Scientist: The surface this nanobody covers is a patch of helices and loops, plus a little strand, on a DUF664 domain-containing protein from Halobacillus.

Target: MALIFYEVESEKAFTSKIGELVWMMNHVRSVTVEEVRYLTVEALDQREDGGNSIGALLLHTAAIEYVHQVISFEHRDLNEKEAEQWGAALTLGEDAAEAIHSRPASFYIKQLEDVRSGTLERLKEKGDEWLFEQRTWPNGLVHNPYYLWFHVMEDEINHRGQIRALVRKSKSMN

Starting nanobody: QVQLQESGGGLVQAGGSLRLSCAASGNNVFLLLMGWYRQAPGKEREFVAAIWFDGDTNYADSVKGRFTISRDNAKNTVYLQMNSLKPEDTAVYYCASLIDNYWGQGTQVTVSS

Predicted structure:
């Protein structure tokens, strides 16, 4: 079992508030990874009543984080290659079921790690003031990067509940 | 290149309903934030509703409770269900991809009293 510490502190490579955000993002991720690290391909592919598999939810988590890199750092929509790569994971449902299966836990964990590495490299370039940079969507809604990166964690925690339910079912079947 | 095509507009009596559709076409298209805007003659284009790829929605106060935006990501299609229509809803309705600023050509909605 990975060693988990329950004291929020600022990660050293970052400014104060960004470092605290990174700590929380990494903690959430470590819990997610420990839930799935030893699952079989069969367990990762299992779906309930046409729902999403654990594998699909893991790749969805990576895709959501990638989208927020594009939005928060680059202020743009996905390009053609990005849409091809991440579209099924973002859509979920039958498209995900057809595209996302037959992969070991190490595949999904690597996708999560590769995306996170890009996030951390970009956050190292920012100061705390960037978190509070006021932005307005074309529809008039005001937001900032702090909300966007909180939402990435919010999404992962939400889907982790779904993952845990599926893990419990796969264990009762094995 | 993304192309947006609205459909479903028309003439309807006050209190009636219409459902607008907006289909996005192009190679490997996935649009993060889609919206509906409207423009009545002599007025500026105004926000109606928006929907994120994950289903989160926002509405103008003037349409809350009467209009519902939804999307089908697999079909790259956004819908606007308009209920309890009023004469002041009369406008050309535009579908838009809001981050990259793509706009459709518009569909006329006319609400008669």
């Amino acid at each position: 079992m990975a060693l988990i510490f329950y004291e929020v502190e600022s990660e050293k490579a970052f400014t104060s508030k960004i470092g605290e955000l990174v700590w929380m993002m990494n903690h959430v991720r470590s819990v997610t990874v420990e839930e799935v690290r030893y699952l079989t391909v069969e367990a990762l592919d299992q779906r309930e009543d046409g729902g999403n598999s654990i594998g699909a939810l893991l790749l969805h988590t990576a895709a959501i984080e990638y989208v927020h890199q594009v939005i928060s750092f680059e202020h743009r929509d996905l390009n053609e290659k990005e849409a091809e790569q991440w579209g099924a994971a973002l859509t979920l449902g039958e498209d995900a079921a057809e595209a996302i299966h037959s992969r070991p836990a190490s595949f999904y964990i690597k996708q999560l790690e590769d995306v996170r590495s890009g996030t951390l490299e970009r956050l190292k370039e920012k100061g705390d003031e960037w978190l509070f940079e006021q932005r307005t969507w074309p529809n008039g809604l005001v937001h900032n990067p702090y909300y966007l990166w909180f939402h990435v964690m919010e999404d992962e925690i939400n889907h982790r509940g779904q993952i845990r339910a599926l893990v419990r079912k796969s264990k009762s079947m094995n | 290149q993304v192309q947006l095509q609205e459909s479903g507009g028309g003439l309807v009596q006050a209190g009636g309903s219409l459902r607008l559709s907006c289909a996005a076409s192009g190679n490997n298209v996935f649009l993060l934030l889609m919206g509906w805007y409207r423009q009545a003659p002599g007025k500026e284009r105004e926000f109606v509703a928006a929907i994120w790829f994950d289903g989160d929605t926002n509405y103008a106060d003037s349409v809350k409770g009467r209009f519902t935006i939804s999307r089908d990501n697999a079909k790259n299609t956004v819908y606007l269900q308009m209920n309890s229509l009023k004469p002041e809803d009369t406008a050309v309705y535009y579908c838009a991809s809001l981050i990259d600023n793509y706009w459709g050509q518009g569909t006329q909605v006319t609400v008669s009293s």

Colleague: Structures and outcomes here are all computed, with no measured affinity behind them. Numbering runs sequentially along each chain, without an antibody scheme. Each variant is compared with the baseline, the best design up to that point.

Scientist: In the binder's CDR2, N58 hydrogen-bonds to target N139 and rests against L141. Would ordering N58F give me a better predicted binder than I have now?

Colleague: Yes, a better one, and it becomes the baseline. F58 lies against target W137 and N139. Binder L33 and F47 gain contact with target P138, while binder Y37 loses its hydrogen bond to that proline's backbone. An aromatic ring beside a tryptophan probably buries enough nonpolar surface to outweigh the lost hydrogen bonds.

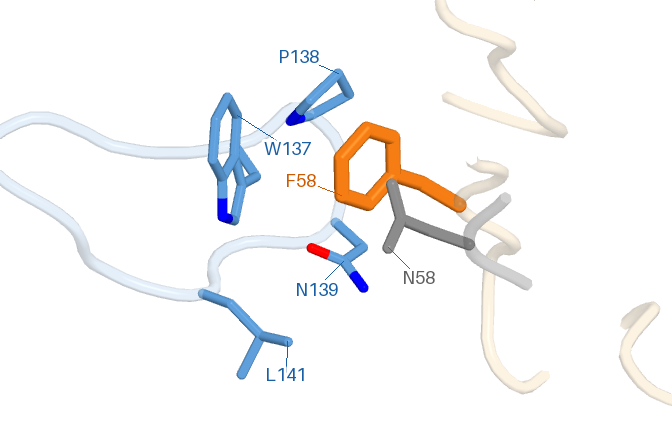
N58F beside target W137, P138, N139 and L141, with the old side chain gray, the new one orange and target residues blue. The close-ups each come from a single predicted structure, whose polar contacts are dashed; some don't hold up in repeat predictions, and the text doesn't count them.

Scientist: Binder V29, in CDR1, grazes target A83, and I99, in CDR3, sits against target R76 and D77. Might V29W/I99H be expected to bind more poorly?

Colleague: Yes, much poorer binding is expected. W29 reaches target L78 and N79, and H99 trades D77 for I71 while keeping R76. Binder N28 loses target E84. The tryptophan may crowd the loop, or histidine may be too polar for its site, but the two effects can't be separated.

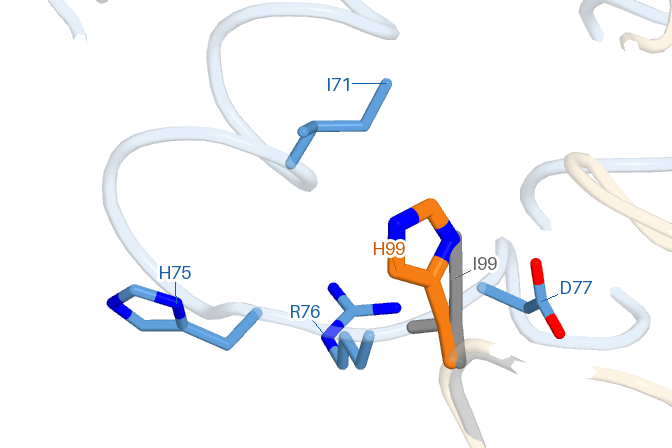
I99H with target I71, H75, R76 and D77.

Scientist: Next is N28A/V29L, both in CDR1. N28 touches target E80 and E84, and V29 still skims A83. Is the predicted effect on affinity positive, negative, or null?

Colleague: Negative. A28 only brushes target E80, and L29 hardly reaches L78 and E80. Binder N27 also loses E80, and farther away F47 loses P138 and F58 loses W137. The pair seems to give up packing without replacing it.

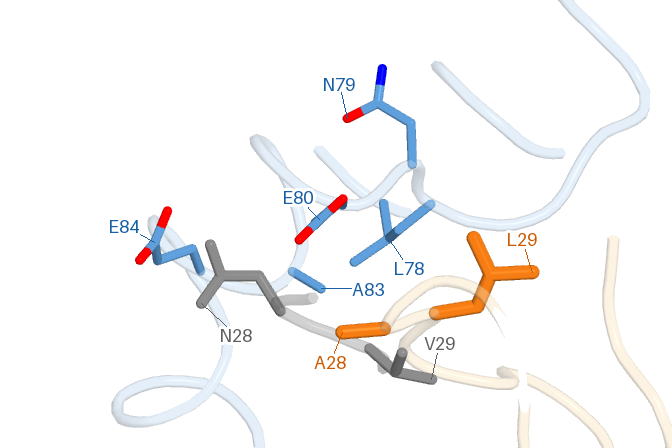
N28A/V29L with target L78, N79, E80, A83 and E84.

Scientist: Binder F58 lies on target W137 and N139. D100, in CDR3, hydrogen-bonds to the backbone of target D77 and sits close to its negative charge. What's the modelled binding outcome of F58N/D100N?

Colleague: No meaningful shift, so the baseline stays. N58 recovers its hydrogen bond to N139, but binder L33 and F47 come off P138. N100 hydrogen-bonds to D77 without the charge repulsion. Since reverting position 58 undoes an earlier gain, D100N may be making up the difference.

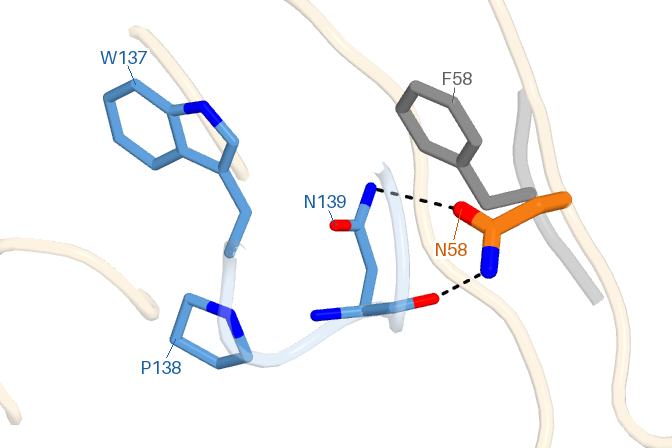
F58N with target W137, P138 and N139.

Scientist: Take V29G/I99L, replacing the binder valine that grazes target A83 and the isoleucine against R76 and D77. What does it do to predicted affinity?

Colleague: Raises it, and both substitutions are carried forward. G29 lies lightly along target L78, N79, E80 and A83, and L99 rests on R76. Binder N28 leaves E80 and E84, but F30 gains a backbone-to-backbone hydrogen bond with target L78. Glycine's flexibility may let CDR1 settle closer, though neither substitution can be credited alone.

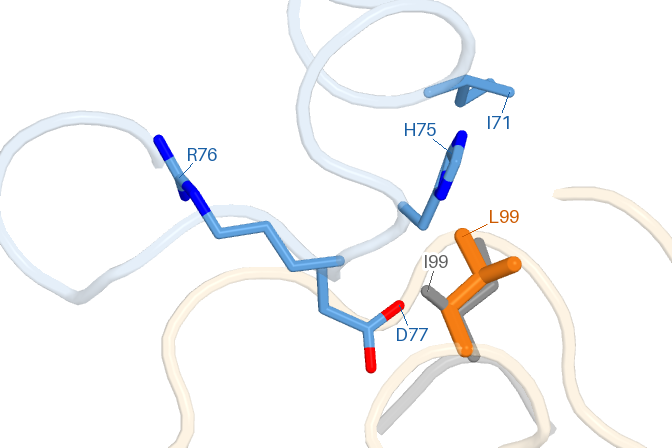
I99L with target I71, H75, R76 and D77.

Scientist: Binder S97, in CDR3, hydrogen-bonds to target D77. Assess whether S97R is likely to gain or lose affinity.

Colleague: Likely neither; predicted affinity holds, and the baseline is unchanged. Although its charge complements D77, R97 makes no lasting target contact. Binder L33 gains a backbone hydrogen bond to D77 and L99 adds packing, while F30 loses its bond to L78 and contacts with P138 and V67 thin out. Those changes may roughly cancel.

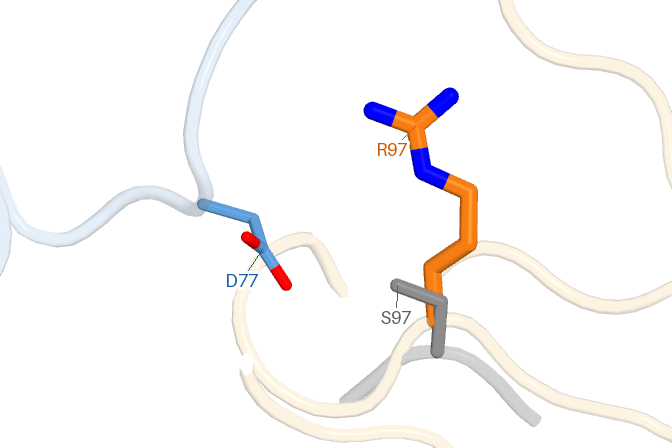
S97R with target D77.

Scientist: W52, in the binder's CDR2, touches both I71 and W137 of the target. Would W52L give me a better binder, going by the predictions?

Colleague: No, a worse one. L52 finds no stable contact. Binder L33 picks up W137, but N27 loses E80 and D100 loses its bond to the D77 backbone. Leucine is hydrophobic too, yet apparently too small to span a helix residue and a strand residue as the broad indole ring does.

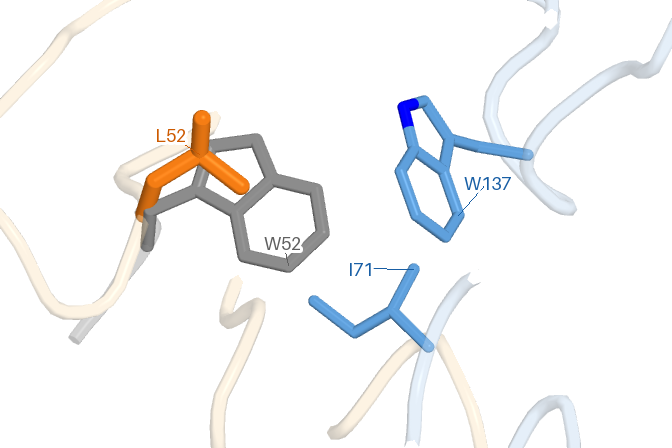
W52L with target I71 and W137.

Scientist: Binder L99 rests on target R76. Might L99V be expected to bind more poorly?

Colleague: Yes, far poorer binding is expected. V99 actually touches more target residues, namely R76, D77 and W137, and some contacts appear elsewhere. However, binder L32 loses target L78, and L33 and F47 lose P138. The shorter side chain may shift how the nanobody sits, although the contacts don't fully explain so large a drop.

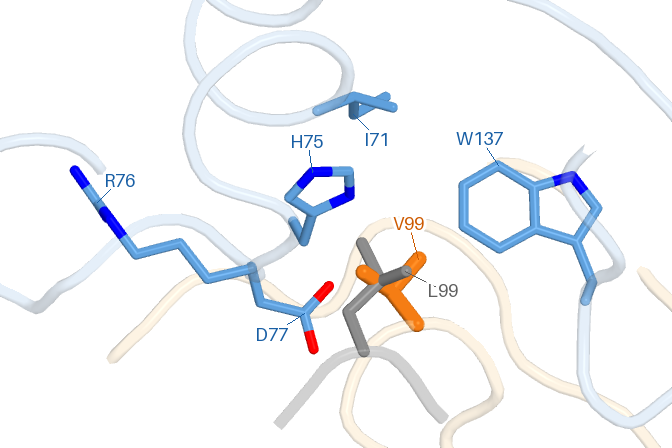
L99V with target I71, H75, R76, D77 and W137.

Scientist: In CDR1, binder L31 leans on target D77. Is the computed effect of L31F on affinity positive, negative, or null?

Colleague: Null, so leucine stays. F31 leans on D77 as well. Binder N27 gains hydrogen bonds to the backbone of target L78 and E80, while F30 loses its bond to L78 and S97 its bond to D77. The ring seems to be accommodated through an even exchange of contacts.

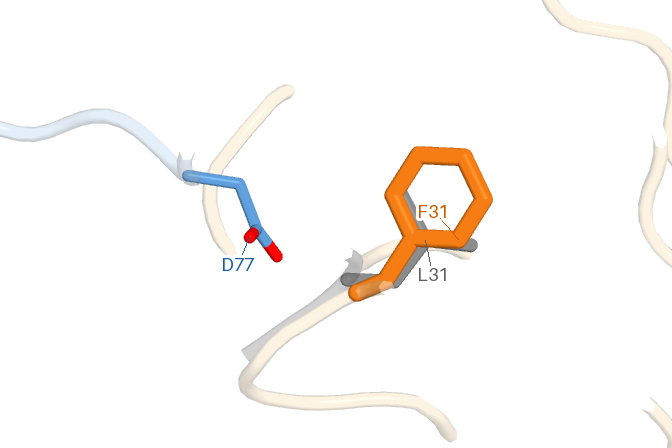
L31F with target D77.

Scientist: In this baseline, binder F58 covers target W137, P138 and N139, and S97 bonds to D77. What's the predicted binding outcome of F58Q/S97Y?

Colleague: A large reduction. The variant can't be placed reliably on the target, so there are no new contacts to interpret. Removing the ring at 58 and adding bulk at 97 could each contribute, but that is conjecture.

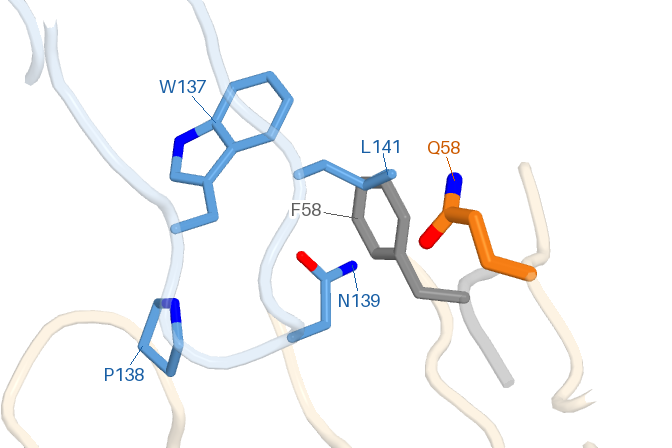
F58Q with target W137, P138, N139 and L141.

Scientist: L99E puts an acid where the binder's leucine meets target R76. What does that do to modelled affinity?

Colleague: Reduces it. E99 still lies against R76, but no salt bridge appears. Binder D100 also reaches R76, and N28 replaces N27 on target E80. With target D77 and binder D100 nearby, another negative charge is probably unwelcome, and leucine's nonpolar tip is gone.

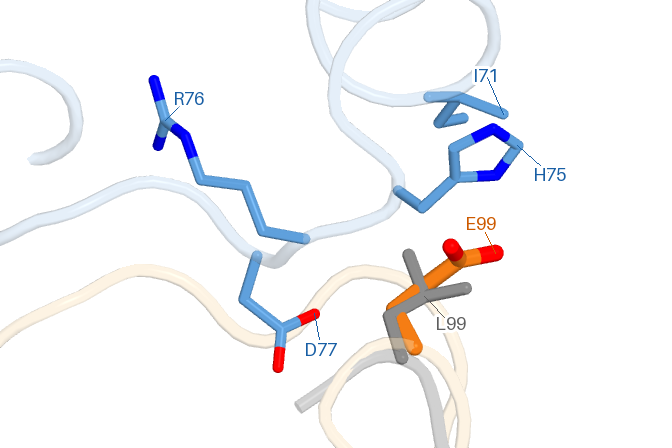
L99E with target I71, H75, R76 and D77.

Scientist: F58V/S97N changes the binder's ring over target W137, P138 and N139, along with the serine bonded to D77. Is it likely to gain or lose affinity?

Colleague: Likely to lose it, by the prediction. N97 keeps a hydrogen bond to D77, but V58 reaches only N139. Binder A50 loses P138, F53 loses V67, and F30 loses its bond to L78. Those three losses also accompany S97R without a net cost, so I suspect the missing ring, though the pair doesn't isolate it.

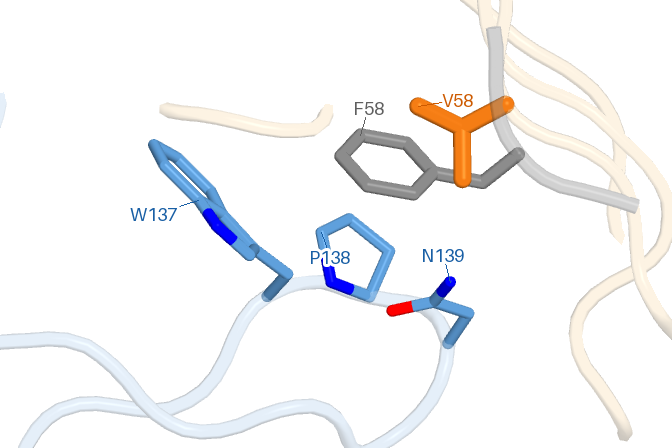
F58V with target W137, P138 and N139.

Scientist: Binder N28 now only brushes target L78, and D100 still bonds to the backbone of D77, close to its charge. Would ordering N28A/D100N give me a better predicted binder?

Colleague: Yes, a better binder, and it becomes the baseline. A28 brushes L78 just as lightly. N100 keeps the backbone hydrogen bond and adds one to the D77 side chain. Swapping a repelling carboxylate for an amide that can donate a hydrogen bond is the plausible reason, consistent with F58N/D100N, but neither substitution appears alone. N28 has also lost its packing by now, so alanine probably sacrifices little.

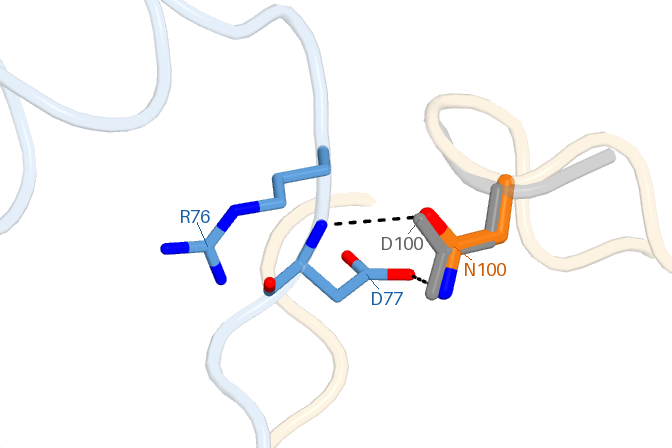
D100N with target R76 and D77.

Scientist: Binder L31 touches target D77. Its neighbor L32 nestles among V67, I71, D77 and L78, with a backbone hydrogen bond to D77. Might L31K/L32V be expected to bind more poorly?

Colleague: Yes, much poorer binding is expected. K31 stays on D77 and bonds to the L78 backbone, but V32 no longer reaches I71. Despite a few gains elsewhere, binder F30 loses G87 and its bond to L78, and F53 loses V67. Valine may underfill this hydrophobic site, though the lysine could share responsibility.

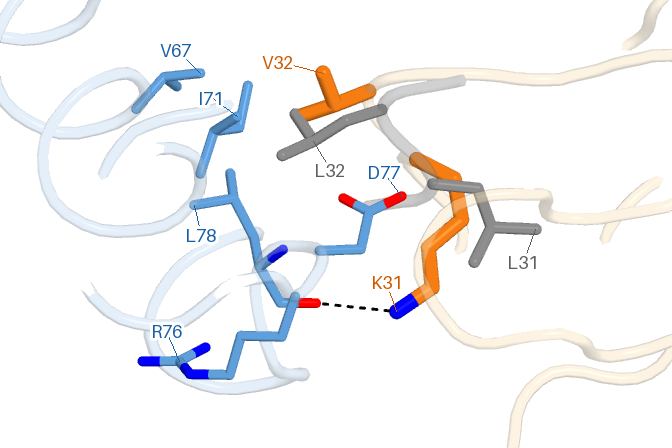
L31K/L32V with target V67, I71, R76, D77 and L78.

Scientist: Y59, in the binder's CDR2, makes only glancing contact with target N139. Is the predicted effect of Y59F on affinity positive, negative, or null?

Colleague: Null, and tyrosine is retained. F59 is just as peripheral, so the hydroxyl seems to contribute little to the interface.

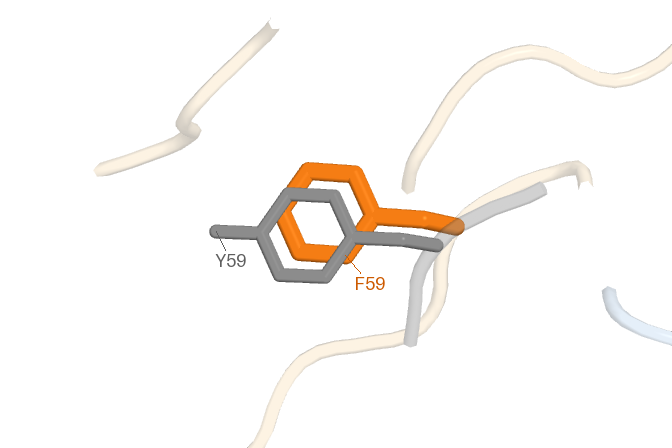
Y59F, with no target residue close enough to be drawn.

Scientist: Binder F58 covers target W137, P138 and N139, and L99 sits on R76. What's the computed binding outcome of F58P/L99F?

Colleague: A large reduction. P58 touches only N139, while F99 spreads across I71, H75 and R76. Binder W52 loses I71, L32 loses L78, and N100 loses its bond to the D77 backbone. The new ring may displace its neighbors, and proline may distort CDR2, but their shares are unknown.

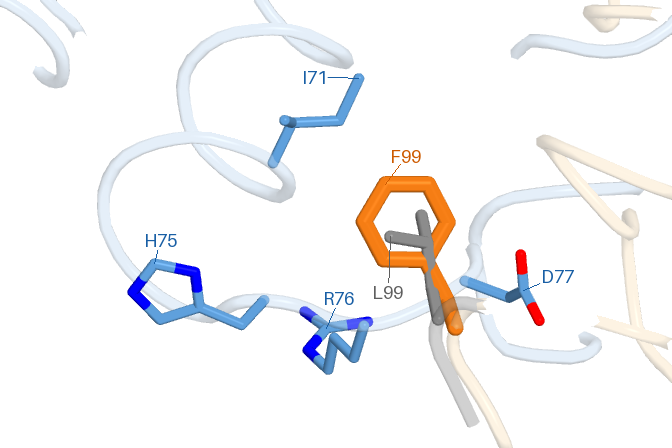
L99F with target I71, H75, R76 and D77.

Scientist: Which design comes out best overall?

Colleague: The one carrying N28A/V29G/N58F/I99L/D100N. It is predicted to bind far better than the start, with a confidently modelled interface.

Final nanobody: QVQLQESGGGLVQAGGSLRLSCAASGNAGFLLLMGWYRQAPGKEREFVAAIWFDGDTFYADSVKGRFTISRDNAKNTVYLQMNSLKPEDTAVYYCASLLNNYWGQGTQVTVSS

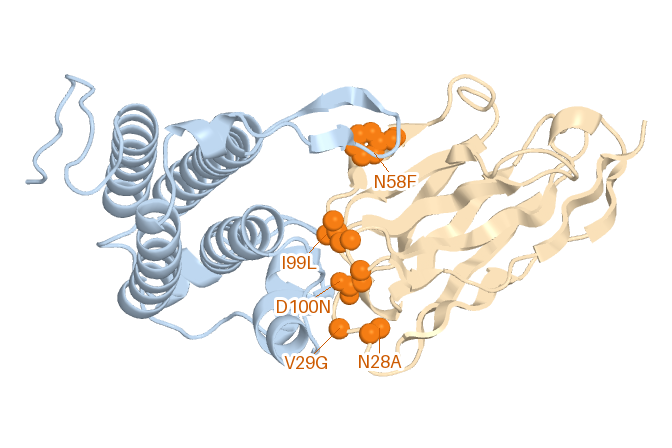
The whole final complex, with the target pale blue, the binder pale orange and side chains that differ from the start as orange spheres.

Scientist: So what does this target want from a binder?

Colleague: The predictions favor hydrophobic side chains across its helices, supplied by binder F30 on A83, G87 and L90, L32 on V67 and I71, and F53 on I64, V67 and L90. Positions 30 and 53 are never varied, so that evidence is only structural. Around target W137 and P138 they favor aromatics, with tryptophan at binder position 52 and phenylalanine at 58.

Along the target loop from R76 to L78, they favor leucine at binder position 99, a neutral hydrogen-bond donor at 100, and glycine at 29, which accompanies the backbone bond to L78. The last two preferences come from paired substitutions. Binder positions 31, 59 and 97 show some tolerance, without a predicted gain. The predictions argue against shrinking 52 or 99, removing the ring at 58, adding acids near target D77 and, less certainly, enlarging 29 or shortening 32.